A nanobody against an EthD domain-containing protein from Hyphomicrobiales

The surface covered by the binder combined a helical stretch of this EthD domain-containing protein with neighbouring strands and a short loop. It presented aliphatic side chains, polar groups and exposed backbone.

Target sequence: MSTKLVVMYPKPADPAQFDSYFRGTHAPLVAKMPGLRSSSFGPVSGPDGGEGPYFWIFVGTWDSKDALGAALSSPEGQTAVADIPNYSPDAPTIAVIDSTDV

Starting nanobody (VHH) sequence: EVQLLESGGGEVQPGGSLRLSCAASGFTISTDMMSWYRQAPGKQREWVSTIFWNGTTIYAESVKGRFTISRDNAKNTLYLQMSSLRAEDTAVYYCAKIVPIRRGGRYTGDQYWGQGTLVTVKP

Here is the predicted structure of the unmutated complex.
């Protein structure tokens, strides 16, 4: 069982700039967060390949909500969260999943 | 200038309730991530709860089901409603935020803390 932080971004004014900044600057900051087991991210489309409900999704995995809370409280986590407005001035939607493996 | 002022601490019996407040000035809490932390005597500061800008909340396992984080955007105030209090909840409680600072066309993060409010749960 694990905890996932899901960050869902609206379409930005400049999608290419978002993509480049996220991959080049933001993701390295996220990678420093303590206890991060794995992450994935990328652009989003609908099931038919058309426009999806969000532009981009990040998913990070921690062992527990306590581990996630500790990571968000760390200097690394605070730096990563504070970086978000640098590439997404419209605030993303946040969800937290209590993950069950099947 | 960012300022955070905690209040509402005090002495309470086990099983009791308290509501902590964190009055914020110099920024708007509704557009930021706000957290509560606590520090027991002789211990490291530990995370208690976070509320995100979209209203999503997360809690440390030790307080889940007993504590509720919330905010009042009109009063620019963060709250922690504590119930079913236990001796191990005795600590100084702090609220905190990251303040985006724009430098050279980008934001950087600083963390701001209040002075804390003491909660004592009598044995």
């Amino acid at each position: 069982m694990s905890t996932k932080l899901v960050v869902m971004y609206p379409k930005p004014a400049d999608p290419a700039q978002f993509d480049s900044y996220f991959r080049g600057t933001h993701a390295p900051l996220v990678a420093k967060m303590p206890g991060l087991r794995s992450s994935s991210f990328g652009p989003v489309s609908g099931p038919d390949g058309g426009e999806g409900p969000y532009f981009w999704i990040f998913v990070g995995t921690w062992d527990s909500k306590d581990a996630l809370g500790a990571a968000l409280s760390s200097p690394e986590g605070q730096t990563a969260v504070a970086d978000i407005p640098n590439y997404s001035p419209d605030a993303p939607t946040i969800a937290v999943i209590d993950s069950t493996d099947v | 200038e960012v300022q955070l002022l905690e209040s509402g601490g005090g002495e309470v019996q086990p099983g009791g309730s308290l509501r902590l407040s964190c009055a914020a000035s110099g920024f708007t809490i509704s557009t930021d991530m706000m957290s509560w932390y606590r520090q027991a005597p002789g211990k490291q500061r530990e995370w208690v709860s976070t509320i995100f800008w979209n209203g999503t909340t997360i809690y440390a396992e030790s307080v889940k089901g007993r504590f509720t984080i919330s905010r009042d955007n009109a009063k620019n105030t963060l709250y922690l409603q504590m119930s079913s209090l236990r001796a191990e909840d005795t600590a100084v409680y702090y609220c905190a935020k990251i303040v985006p600072i724009r430098r050279g066309g980008r934001y950087t993060g600083d963390q701001y803390w209040g002075q804390g409010t003491l909660v004592t749960v009598k044995p």

All structures and outcomes here were predicted by a model, and none was measured in an experiment. Residues were numbered sequentially along each chain, without an antibody scheme. Each trial made substitutions in the best binder so far, called the working design.

Trial 1. Tyr107Pro + Thr108Val + Asp110Thr, all in CDR3, was strongly favored by the calculation and became the working design. The starting nanobody had no reliable placement on the target, whereas this variant did. The new residues made only glancing contacts: Pro107 with target Thr79, Asp83 and Asn86, Val108 with Thr79, and Thr110 with Gln78. These hardly explained so large a gain, though proline may have restrained the loop in a useful shape.

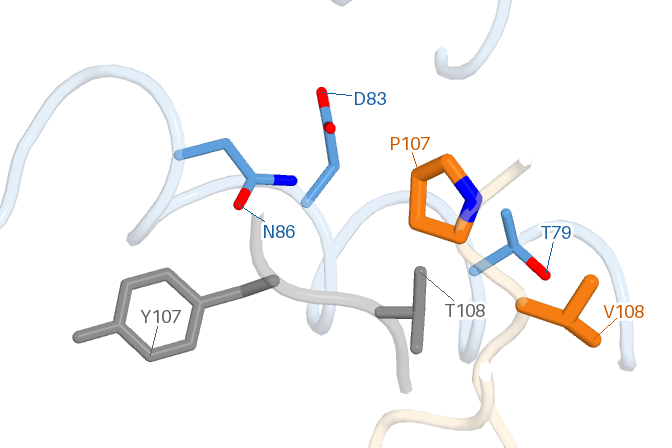
Tyr107Pro + Thr108Val near target Thr79, Asp83 and Asn86, with the old binder overlaid on the new pose, old side chains gray, new ones orange and target residues blue. In every panel, a dashed line is a polar contact in that particular model; the text goes by what most predictions agree on, which may be fewer bonds.

Trial 2. With Asn54Asp in CDR2 + Gln111Leu in CDR3, predicted affinity rose sharply, and both were kept. Asp54, like the asparagine, lay against target Thr93 and Ile94 and hydrogen-bonded to the Ile94 backbone. Leu111 retained the packing and the main-chain hydrogen bond to target Gln78. The new contact arose elsewhere, between binder Met33 and target Leu72, suggesting a closer hydrophobic fit that could not be assigned to either substitution.

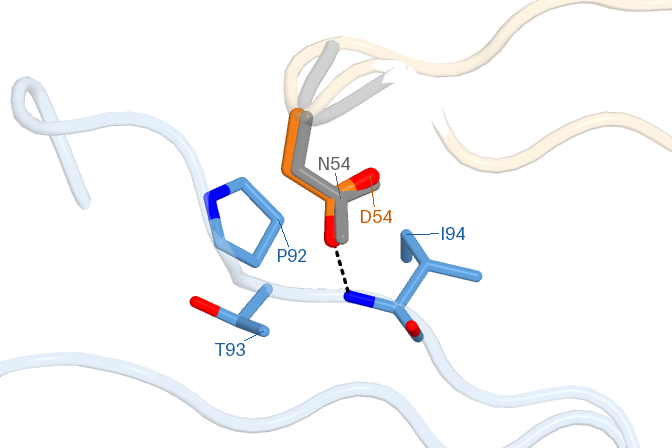
Asn54Asp beside target Pro92, Thr93 and Ile94.

Trial 3. Phe52Met in CDR2 + Val108Gln + Gly109Ser in CDR3 was much less likely to bind, by the model, and was dropped. Phe52 had rested on target Leu5, Leu72 and Ile94, the Gly109 backbone had hydrogen-bonded to target Thr79, and Val108 had been peripheral. The variant could not be placed reliably. Flexible methionine may have been a poor replacement for the flat ring, or serine may have disturbed the loop.

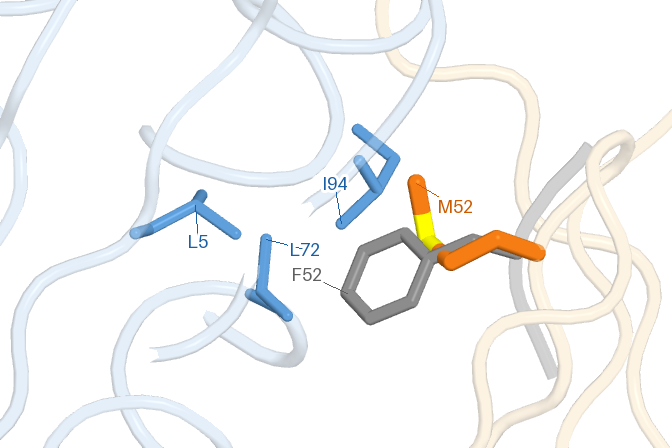
Phe52Met overlaid on the earlier pose, with target Leu5, Leu72 and Ile94.

Trial 4. Ile58Tyr in CDR2 + Ile98Tyr in CDR3 was heavily disfavored by the calculation, so the working design stood. Ile58 had contacted target Lys65, Leu68 and Val96, while Ile98 had met the target helix at Gln78, Val81 and Ala82. No dependable binding mode remained, perhaps because one or both sites suited a compact aliphatic side chain better than a long ring with a polar tip.

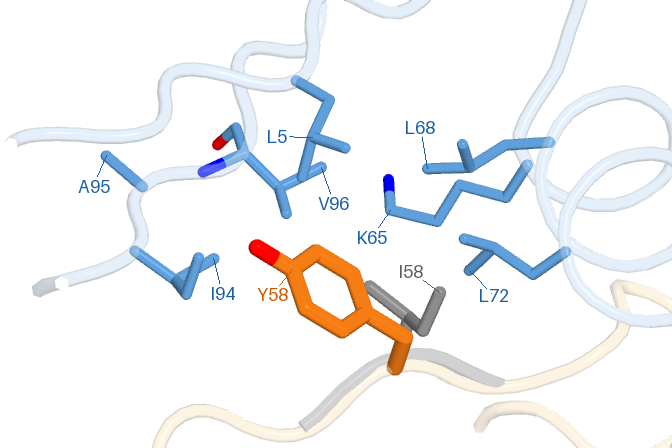
Ile58Tyr overlaid on the earlier pose, with target residues including Lys65, Leu68 and Val96.

Trial 5. Ile29Val + Asp32Glu in CDR1 + Pro100Ala in CDR3 was expected to be a stronger binder and became the working design. Positions 29 and 32 had no persistent contact with the target before or after, and Ala100 grazed target Ala82 as proline had. The contacts did not explain the gain, which may have come through loop shape.

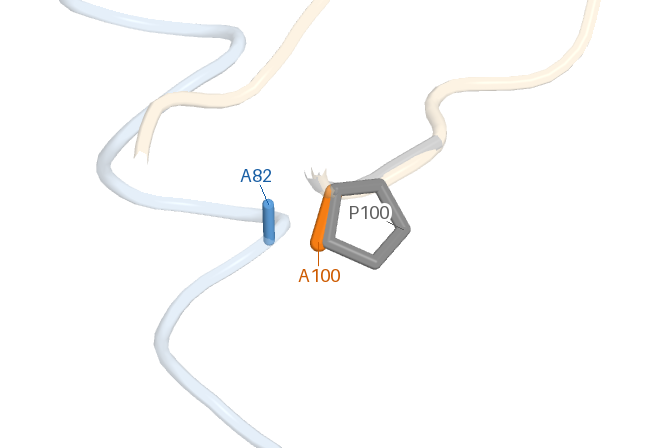
Pro100Ala next to target Ala82.

Trial 6. After Phe52Val + Ile98His + Val108Tyr, predicted affinity fell steeply, and the set was discarded. The model could no longer settle on a pose. Valine probably lacked the reach to span target Leu5, Leu72 and Ile94, and histidine brought polarity where isoleucine had covered target Val81 and Ala82. Tyr108 also added bulk at a position that had only brushed target Thr79.

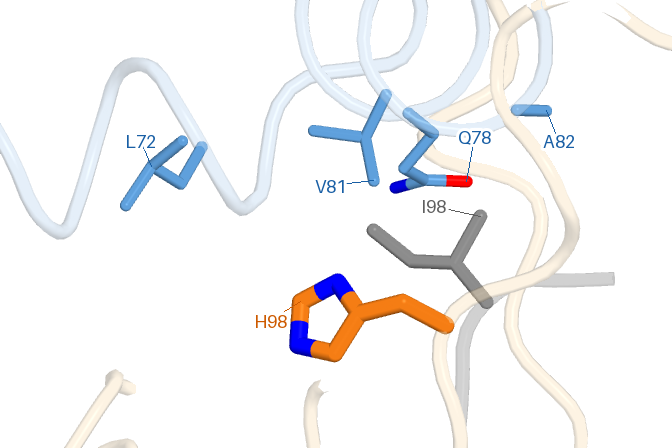
Ile98His overlaid on the earlier pose, with target Leu72, Gln78, Val81 and Ala82.

Trial 7. Thr56Val in CDR2 + Val108Thr + Gly109Ile was expected to be a far weaker binder and was not kept. Its placement was uncertain. Thr56 had both packed against target Ile94 and hydrogen-bonded to its backbone; valine offered a similar shape without the hydroxyl. Branched isoleucine at 109 may also have hindered the main-chain approach to target Thr79, which Val108 had only skimmed.

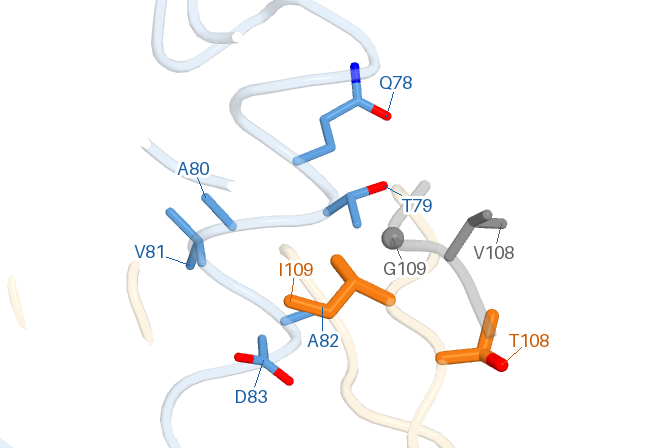
Gly109Ile + Val108Thr overlaid on the earlier pose, along target Gln78 to Asp83.

Trial 8. Met33Ile in CDR1 + Ile58Gln made the nanobody far less likely to bind, by the model, and the working design was unchanged. Met33 had bridged target Leu72 and Val81, and Ile58 had covered target Leu68 and Val96 beside Lys65. With no trustworthy pose to inspect, shorter reach at 33 and a polar amide on a hydrophobic patch at 58 were both plausible causes.

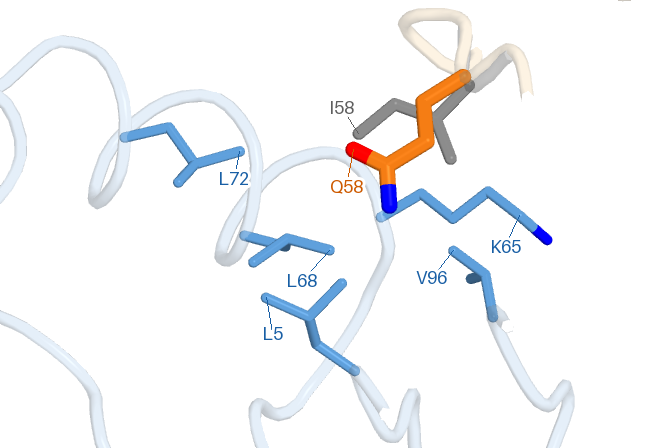
Ile58Gln overlaid on the earlier pose, with target Leu5, Lys65, Leu68, Leu72 and Val96.

Trial 9. Glu32Asp + Thr56Ile + Ala100Leu was strongly disfavored by the calculation and set aside. Position 32 still had no lasting target contact, and Leu100 only grazed target Ala82, as alanine had. The clear change was at 56, where isoleucine lost the hydrogen bond to the target Ile94 backbone and made just slight contact with Ile94 and Val96. This pointed to the threonine hydroxyl, in keeping with trial 7, although neither trial isolated it.

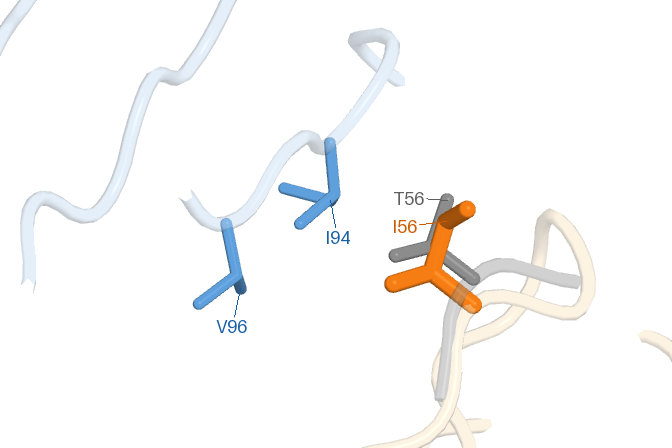
Thr56Ile beside target Ile94 and Val96.

Trial 10. With Asp54Met + Gly109Leu, predicted affinity fell a long way, and neither was retained. No reliable complex emerged. Methionine could not be expected to reproduce the hydrogen bond from Asp54 to the target Ile94 backbone, and leucine may have crowded the spot where Gly109 had bonded to target Thr79. Two separate polar anchors were thus at risk together.

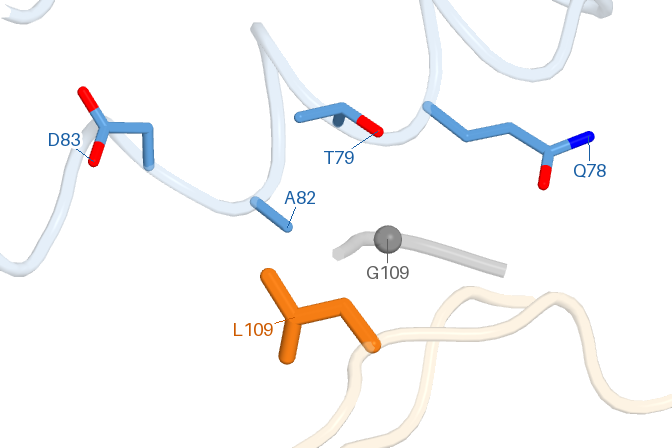
Gly109Leu with target Gln78, Thr79, Ala82 and Asp83.

Trial 11. Arg106Gly + Gly109Leu + Thr110Val, all in CDR3, was much less likely to bind, by the model, and was dropped. The pose was again unresolved. Arg106 had made no sustained contact and Thr110 had only brushed target Gln78, leaving the Gly109 bond to target Thr79 as the most evident thing to lose. A new glycine at 106 could also have loosened the loop.

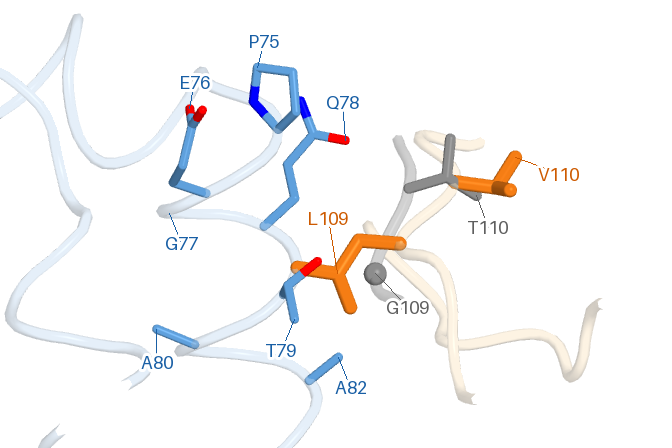
Gly109Leu + Thr110Val overlaid on the earlier pose, with target residues including Pro75, Gln78 and Thr79.

Trial 12. Met33Asp + Trp53Asp + Pro107Asn, one in each CDR, was expected to be a much weaker binder and was rejected. Trp53 had spread across target Val81, Ile84, Ala91, Pro92 and Ile94, adjoining the Met33 site at Leu72 and Val81, while Pro107 had lightly touched target Thr79. No credible placement survived. Two small, charged side chains probably covered this nonpolar surface poorly and would have been costly to remove from water.

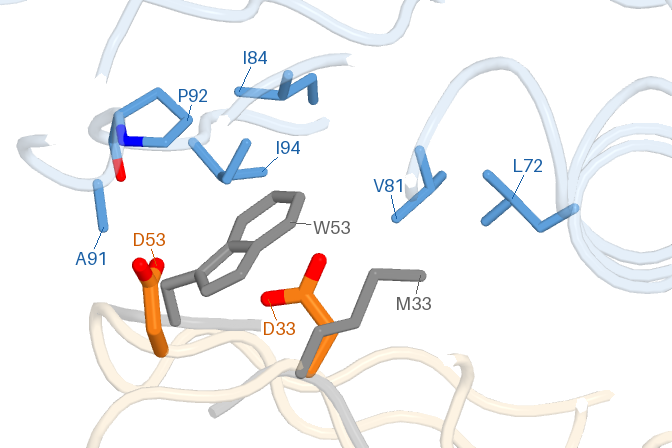
Trp53Asp + Met33Asp overlaid on the earlier pose, with target Leu72, Val81, Ile84, Ala91, Pro92 and Ile94.

Trial 13. Met33Leu + Ile101Thr + Thr110Val was heavily disfavored by the calculation, leaving the working design in place. The variant had no well-defined pose. In CDR3, Ile101 had lacked a stable target contact and Thr110 had been marginal. Leucine kept position 33 hydrophobic, so the fit against target Leu72 and Val81 may have depended on methionine's unbranched chain, though an effect on CDR3 was also possible.

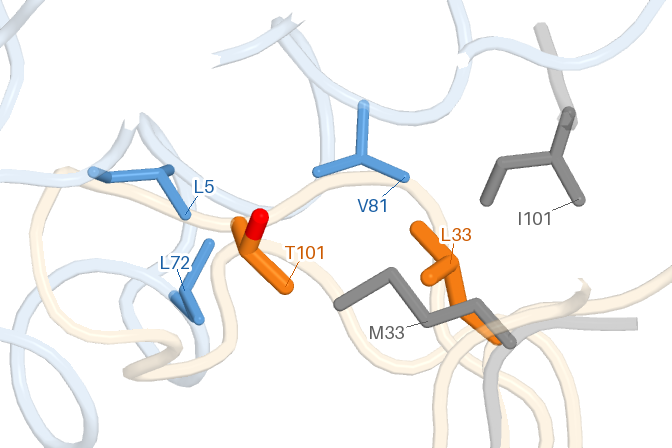
Met33Leu + Ile101Thr overlaid on the earlier pose, with target Leu5, Leu72 and Val81.

Trial 14. For Phe52Leu + Arg106Tyr + Thr110Ala, predicted affinity fell sharply, and the variant was not carried forward. The binder adopted a different pose. Leu52 lay against target Ser73 instead of Leu5, Leu72 and Ile94, the faint contact at 110 moved from target Gln78 to Pro92, and position 106 still had no steady partner. The shift was consistent with the Phe52 ring helping to fix the binder's orientation.

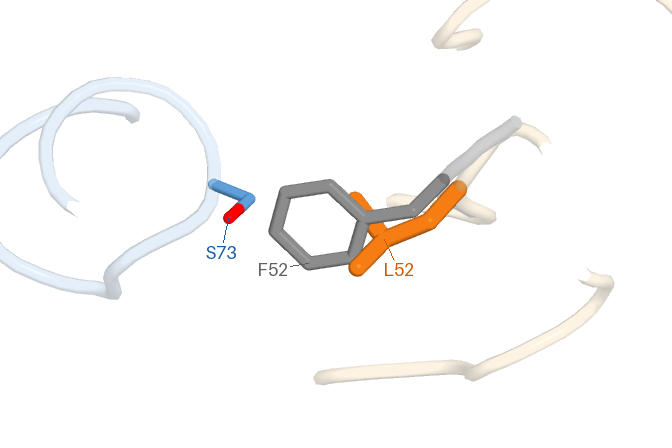
Phe52Leu near target Ser73, with the old binder overlaid on the new pose.

Trial 15. Ile98Thr + Val108Thr + Thr110Val left the nanobody far less likely to bind, by the model, and was discarded. Its position on the target became uncertain. Of the replaced residues, only Ile98 had packed substantially, against target Gln78, Val81 and Ala82. Smaller, polar threonine may have left that helical face poorly covered, although the other two substitutions had also appeared only in disfavored variants.

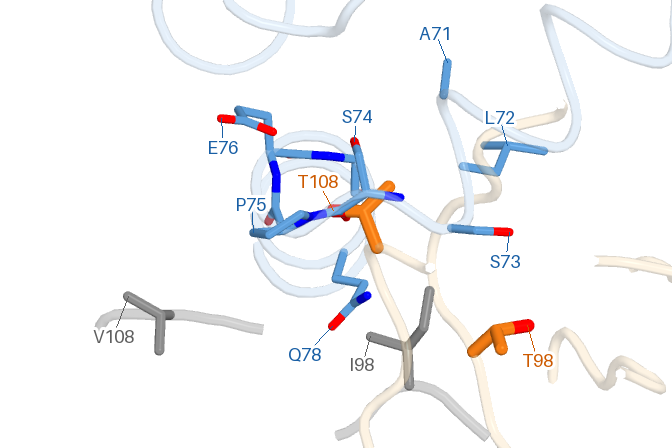
Ile98Thr + Val108Thr overlaid on the earlier pose, along target Ala71 to Gln78.

Trial 16. Met33Val + Ile98Tyr was strongly disfavored by the calculation and was not adopted. Val33 kept contact with target Val81 but lost Leu72. Tyr98 reached target Leu72 and hydrogen-bonded to its backbone, keeping Gln78 and Val81 but giving up Ala82. Elsewhere, binder Pro107 gained packing against target Asp83, and binder Ile58 lost target Lys65. The added contacts apparently did not compensate for the disturbed packing.

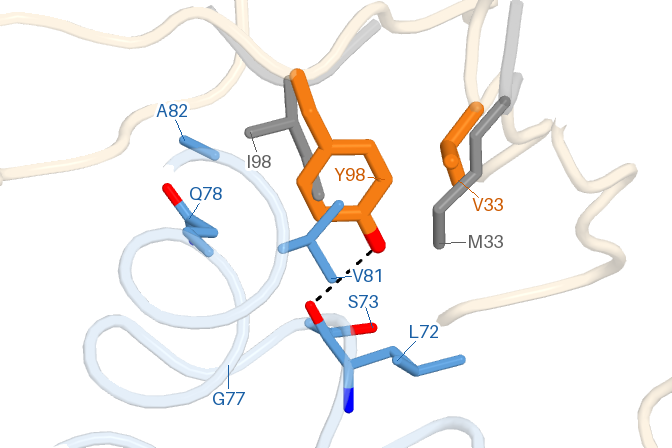
Ile98Tyr + Met33Val with target Leu72, Ser73, Gly77, Gln78, Val81 and Ala82.

The best design overall was that of trial 5, carrying Ile29Val + Asp32Glu + Asn54Asp + Pro100Ala + Tyr107Pro + Thr108Val + Asp110Thr + Gln111Leu. The calculation greatly favored it over the start and modelled its interface with confidence.

Final sequence: EVQLLESGGGEVQPGGSLRLSCAASGFTVSTEMMSWYRQAPGKQREWVSTIFWDGTTIYAESVKGRFTISRDNAKNTLYLQMSSLRAEDTAVYYCAKIVAIRRGGRPVGTLYWGQGTLVTVKP

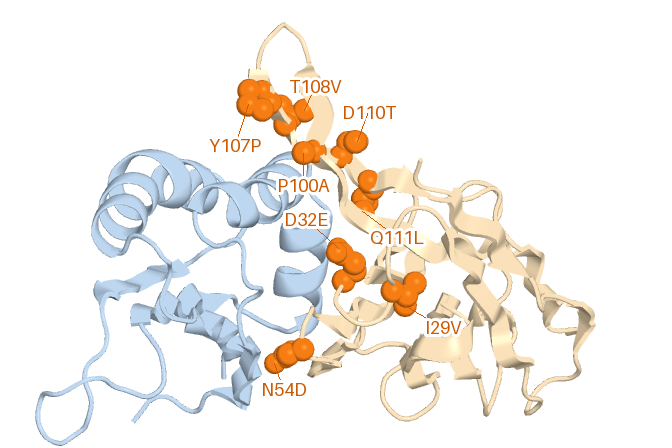
The whole final complex, with the target pale blue, the binder pale orange and side chains that differ from the start as orange spheres.

The predictions favored a hydrophobic centre on the binder: unbranched Met33 on target Leu72 and Val81, aromatic Phe52 on target Leu5, Leu72 and Ile94, and broad Trp53 between target Val81 and Ile94. Aliphatic Ile58 and Ile98 extended the cover to target Leu68 and Val96, and to Val81 and Ala82, respectively.

The favored hydrogen bonds mostly involved backbone. Binder Asp54 and Thr56 offered short polar side chains to the main chain of target Ile94, while the main chains of binder Gly109 and Leu111 engaged target Thr79 and Gln78. In the framework, Tyr37 bonded to target Ser73, the Glu61 backbone bonded to target Asp66, and Trp47 rested on target Gly69. Binder Lys64 lay near the like charge of target Lys65, but none of these framework positions was varied.

The predictions disfavored variants that shrank, reshaped or added polarity to the hydrophobic residues, made 54 or 56 nonpolar, or gave 109 a side chain. Because substitutions always came in groups, each of these preferences remained an inference. The favored variants preserved the centre and its hydrogen bonds while changing the loop residues around them.